Mutations in a nanobody against an archaeal Roadblock/LAMTOR2 protein

The target was a Roadblock/LAMTOR2 domain-containing protein from Archaeoglobales.

Target sequence: MLSRIYQILSILDDPSLIFIGVFRIDGDPILVRCKDKIILLKIVDWLDGHIKASLDMIVAEELGEIGTKFKDLFVRLVPLSKTLVLVMIANEEMSLYKFEMDISSLRSALS

Starting nanobody sequence: QVQLVESGGGLVQAGGSLRLSCAASGFTSSVNVMRWYRQAPGKEREWVAAIWNRGGSTYYADSVKGRFTISRDNAKNTVYLQMNSLKPEDTAVYYCNVLIIDIGEPSKSYWGQGTQVTVSA

Predicted complex (target, then binder):
Amino acid sequence: MLSRIYQILSILDDPSLIFIGVFRIDGDPILVRCKDKIILLKIVDWLDGHIKASLDMIVAEELGEIGTKFKDLFVRLVPLSKTLVLVMIANEEMSLYKFEMDISSLRSALS
Amino acid sequence: QVQLVESGGGLVQAGGSLRLSCAASGFTSSVNVMRWYRQAPGKEREWVAAIWNRGGSTYYADSVKGRFTISRDNAKNTVYLQMNSLKPEDTAVYYCNVLIIDIGEPSKSYWGQGTQVTVSA
Repeated sequence: MLSRIYQILSILDDPSLIFIGVFRIDGDPILVRCKDKIILLKIVDWLDGHIKASLDMIVAEELGEIGTKFKDLFVRLVPLSKTLVLVMIANEEMSLYKFEMDISSLRSALS
Repeated sequence: QVQLVESGGGLVQAGGSLRLSCAASGFTSSVNVMRWYRQAPGKEREWVAAIWNRGGSTYYADSVKGRFTISRDNAKNTVYLQMNSLKPEDTAVYYCNVLIIDIGEPSKSYWGQGTQVTVSA
């Protein structure tokens, strides 16, 4: 499990993303990558206050993803499996959608 | 290395109050969130409250909002749960938890052994 999560983040390693992480569907982060601890603290604090409600909605309504905006940042929550969700944050919305083939492959590999 | 020790549990009458404490050691300067969970007999463990290490954003389960308050003393590295207006349905073992988040390393979750809270009618 953990080695696969490292691979997911390696595949999606792109400087246009200010934050990327694999979270449990219950909202706990498993592995995250971002520039520094200041950004990490701000993002994870905000996510903990909001991510659980968004993930509950994804599960209850079987949504394929949720996109939202927080201040000047664009946030995308993408379920990869029944237990894992990908969280991506960028300054530009289009940066979040550069990985559709990778996401499709990951979903197939994780199901 | 990471150690969490809960205290303050006990028997209390409905409508009463208790204050739980969780003394933590073995982590400093990390981005972390400290949490309280509870588990009643025959039920799954459920999240109760959370507090972050810098600035103290707090979050609560709907079932305890307005009655429970989580707080943190960073100098003592201790988190508290003030439980007011207690009800029999609050009866459970209460667990302290810390989630430590590091860039590029697996996030780590640690649990205390729990403290019993019993609320009599």

All structures and binding effects described here were predicted by computation, and none was measured.

The first variant carried S107K in the binder's CDR3, which the model said greatly weakened the interface relative to the starting design, the initial reference. S107 had hydrogen bonded to the backbone of target P29 and paired its own backbone with that of target I30. With lysine, no reliable pose emerged, suggesting that a long side chain did not fit where the chains ran so close.

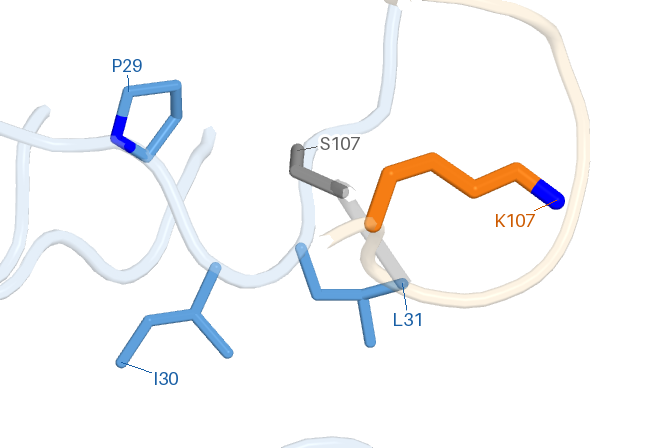
S107K laid onto the reference pose near target P29, I30 and L31, with the old side chain gray, the new one orange and target residues blue. The close-ups each come from a single predicted structure, whose polar contacts are dashed; the text goes by what most predictions agree on, which may be fewer bonds.

S57R in CDR2 and L99W in CDR3 together left the nanobody a much weaker predicted binder. S57 had hydrogen bonded to target D45, and L99 had rested against target P29. The variant could not be placed with confidence. Either larger side chain might have crowded the interface, but their effects were not separated.

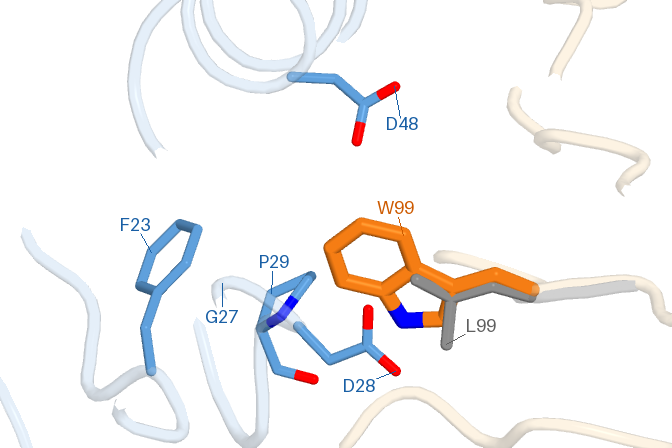
L99W laid onto the reference pose near target F23, D28, P29 and D48.

L99I and G104N, both in CDR3, were evaluated next, and the variant was predicted to bind more weakly than the reference. Its pose was uncertain. Branching closer to the backbone may have spoiled the fit of position 99 on target P29, or asparagine may have disturbed the backbone hydrogen bond between G104 and target V32.

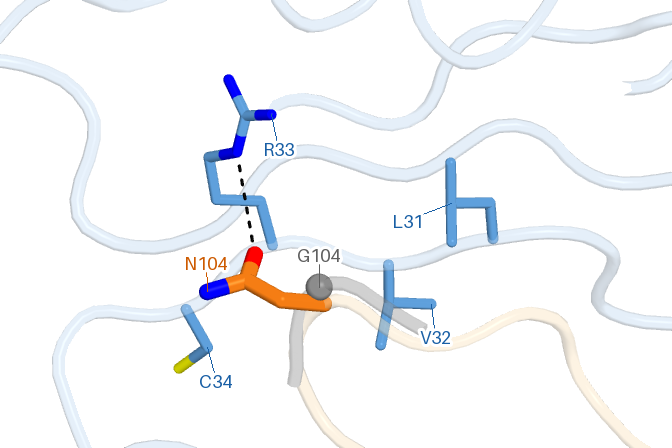
G104N beside target L31, V32, R33 and C34.

According to the model, S107I weakened the interface severely. The serine's bonds to target P29 and I30 gave way to no dependable arrangement. Since a hydrophobic residue had now fared as poorly as a charged one, this position probably needed serine's small size, its hydroxyl or both.

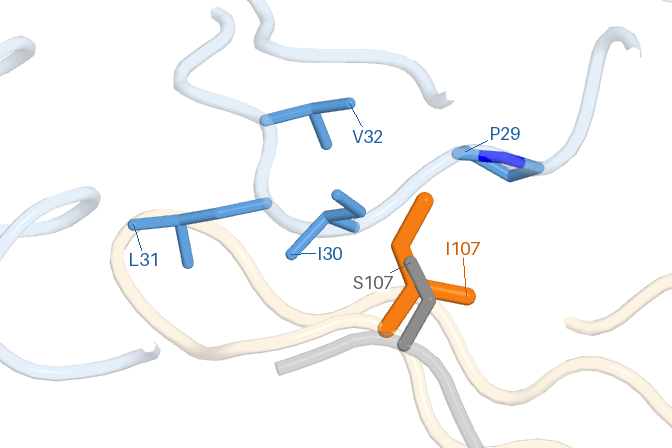
S107I with target P29, I30, L31 and V32.

Combining Y59F in CDR2 with I103D in CDR3 made for a weaker binder in the prediction, with no trustworthy pose. Phenylalanine lacked the hydroxyl that could bond to the backbone of target D45, while aspartate put a charge where isoleucine had packed against target C34, D36, K37 and L40. Either change could have been responsible.

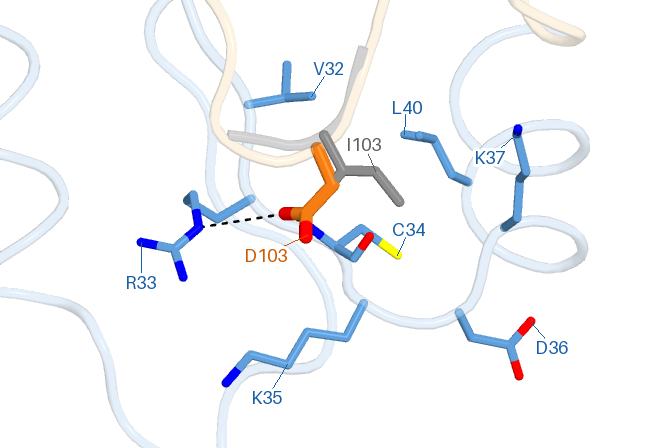
I103D among target C34, D36, K37 and L40.

The variant with S29D in CDR1 was computed to bind more strongly than the reference. S29 had only grazed target K37, whereas D29 formed a backbone hydrogen bond with it, and binder I103 lost its packing on that lysine. A negative charge near K37 may have helped, although no salt bridge appeared. This variant became the reference.

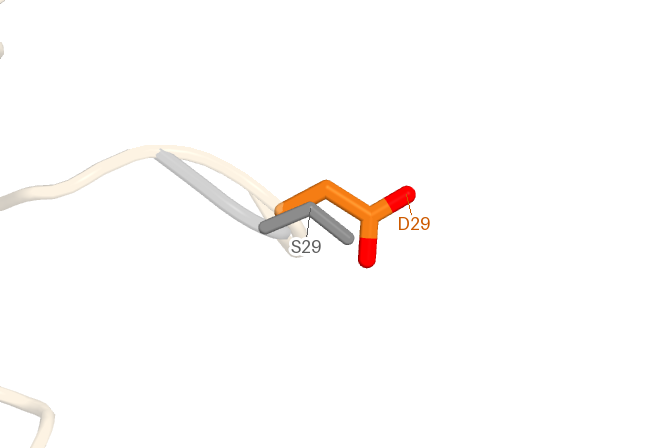
S29D, with no target residue near enough to be drawn.

The model indicated that E105R in CDR3 weakened the interface. Glutamate and arginine both made only marginal contact with target Y6, I30 and L31, so the contacts did not explain the cost of reversing the charge.

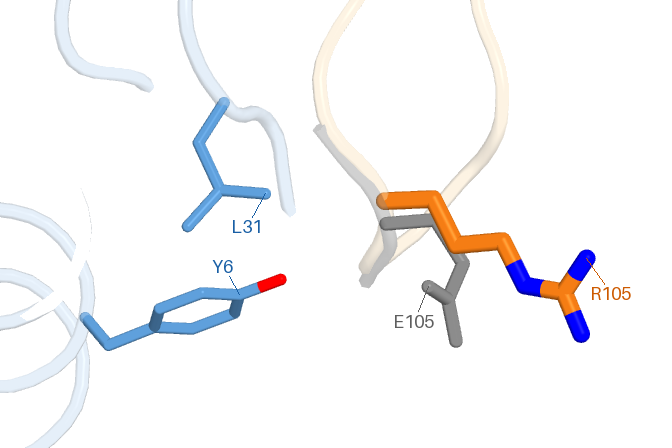
E105R near target Y6 and L31.

I101Y in CDR3 left a far weaker predicted binder. Isoleucine had sat against a hydrophobic patch formed by target P29, L40 and V44, and the tyrosine variant found no convincing pose. Its larger ring and polar tip were probably hard to accommodate there.

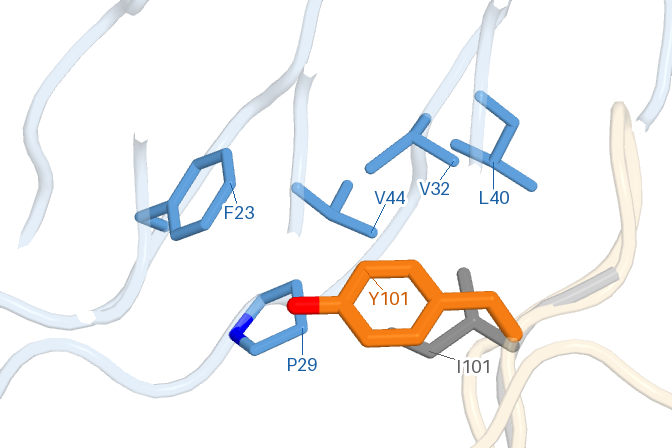
I101Y among target F23, P29, V32, L40 and V44.

On evaluation, I103T was expected to bind more weakly than the reference. Threonine gained a hydrogen bond to the backbone of target C34 but gave up the isoleucine's packing on target C34, D36 and L40, and binder V31 lost a contact with target K37. The new bond apparently did not repay the lost packing.

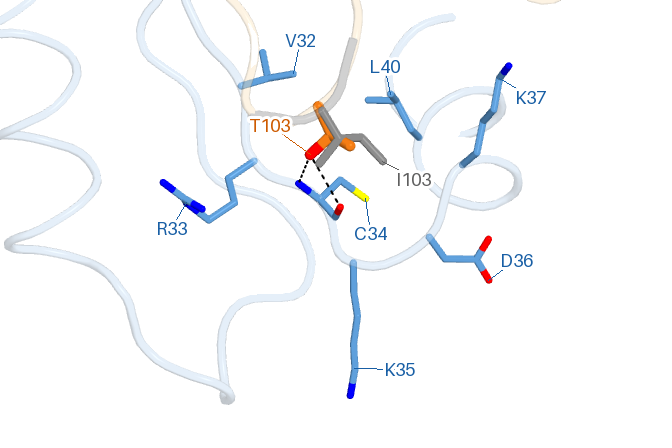
I103T beside target C34, D36, K37 and L40.

In the model, E105G strengthened the interface. The glutamate had skimmed target Y6, I30 and L31, and glycine made similarly little contact with target V32 and R33, but the pose shifted. Binder V33 now packed on target P29, binder R35 bonded to that proline's backbone, and framework W47 met target D26. In exchange, binder V31 left target K37 and L41, and binder W52 left target D45. Removing the side chain plausibly freed CDR3 and let the nanobody settle differently. The reference now carried S29D and E105G.

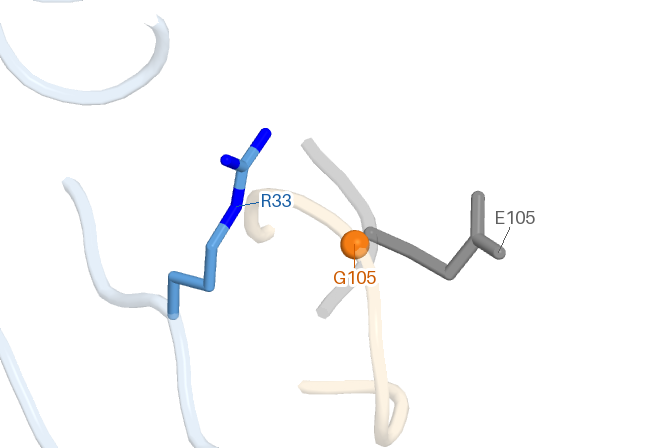
E105G near target R33, with the earlier binder laid onto the new pose.

R35I in CDR1 made the nanobody a much weaker binder by prediction. Arginine had lain against target D28, formed a salt bridge with it and bonded to the backbone of target P29. Isoleucine could supply neither polar interaction, a likely reason that no reliable complex was found.

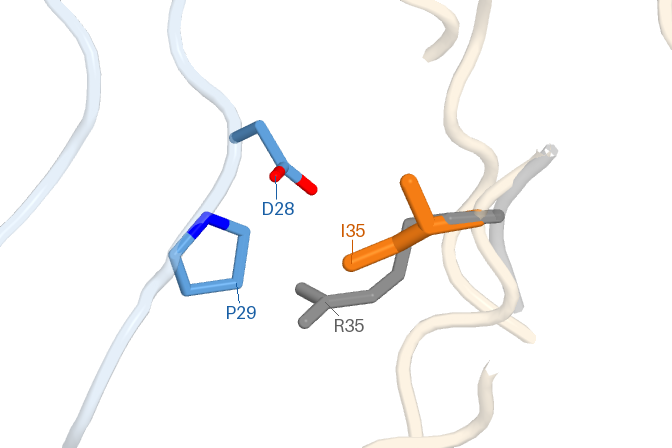
R35I laid onto the reference pose beside target D28 and P29.

R54D in CDR2 was tested and gave far weaker computed binding than the reference, with an unresolved pose. R54 had packed on target L41 and V44, presumably through the nonpolar stretch of its side chain. A short carboxylate would have covered that helix surface poorly and might have been repelled by target D45.

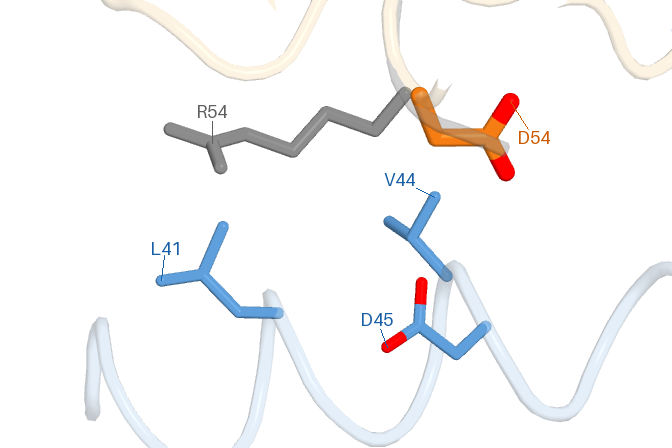
R54D laid onto the reference pose near target L41, V44 and D45.

The model reported that W52M in CDR2 sharply weakened the interface. Tryptophan had spanned target P29, V44 and L47, and without it the binder could not be confidently positioned. Methionine was also hydrophobic, so the breadth and rigidity of the ring seemed to matter.

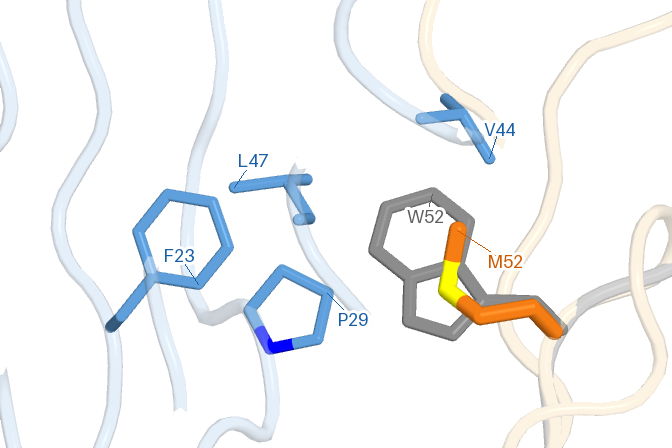
W52M laid onto the reference pose among target F23, P29, V44 and L47.

D102E with G105R, both in CDR3, left a weaker predicted binder. Neither position made much contact before or after, but the pose moved. Binder V31 regained target L41 and binder W52 bonded to target D48, while the contacts that binder V33, R35 and W47 had gained with E105G disappeared. This fitted the idea that a long side chain at 105 favored the earlier pose, though D102E could have contributed.

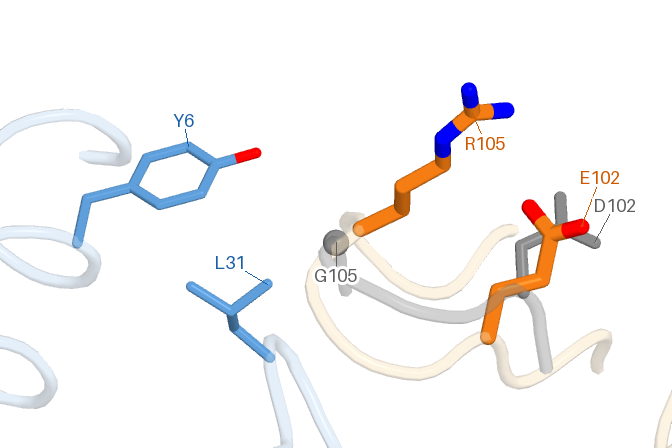
G105R and D102E with target Y6 and L31, the earlier binder laid onto the new pose.

When R35Q was evaluated, predicted binding fell far below that of the reference. The arginine's hold on target D28 and P29 was replaced by no credible pose. Glutamine could still donate hydrogen bonds, so this result, alongside R35I, pointed to a need for positive charge, reach or both.

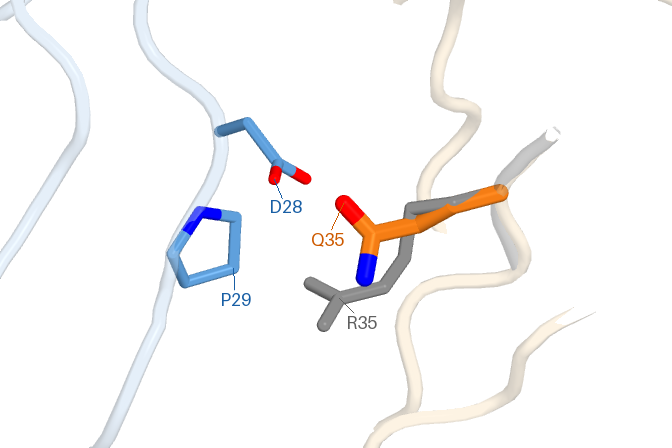
R35Q laid onto the reference pose beside target D28 and P29.

The model said that R35K with S57G greatly strengthened the interface. Lysine kept the packing and salt bridge with target D28 and the bond to the backbone of target P29. Glycine gave up the serine's hydrogen bond and packing with target D48, but neighboring binder G56 gained a backbone-to-backbone bond with target V44. Framework Y37 also bonded to target R24, while binder I103 lost contact with target L40. A slimmer cation and a more flexible CDR2 may each have allowed a closer fit, but neither mutation was tested alone. Both were kept.

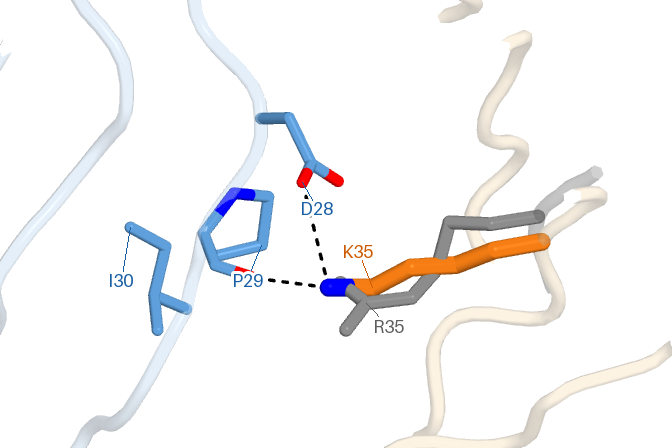
R35K beside target D28, P29 and I30.

The best design overall carried S29D, R35K, S57G and E105G. It had a confidently modelled interface and was predicted to bind far more strongly than the starting nanobody.

Final sequence: QVQLVESGGGLVQAGGSLRLSCAASGFTDSVNVMKWYRQAPGKEREWVAAIWNRGGGTYYADSVKGRFTISRDNAKNTVYLQMNSLKPEDTAVYYCNVLIIDIGGPSKSYWGQGTQVTVSA

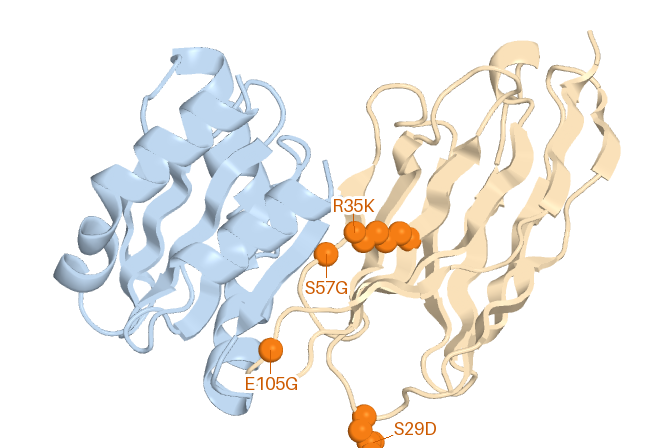
The whole final complex, with the target pale blue, the binder pale orange and side chains that differ from the start as orange spheres.

The predictions favored a long, positively charged side chain at binder position 35, facing target D28 and the backbone of P29. Around it they favored well-fitted nonpolar packing: binder W52 on target P29, V44 and L47, binder I101 on target V32 and L40, binder I103 on target residues 35 to 37, and binder R54 on target L41. Binder L99 and Y59 also lay in the interface, though they were changed only alongside other mutations. Framework Y37 and W47 extended the contact over target R24, D26 and D28 but were never varied.

Small residues were favored where backbones met, with binder G104 and S107 finally bonding to target C34 and V32, respectively. Glycine was preferred at binder position 105 and, at least together with R35K, at 57. The predictions argued against bulk at binder positions 101, 105 and 107, a neutral residue at 35, an acid at 54, and giving up hydrophobic surface at 52 or 103.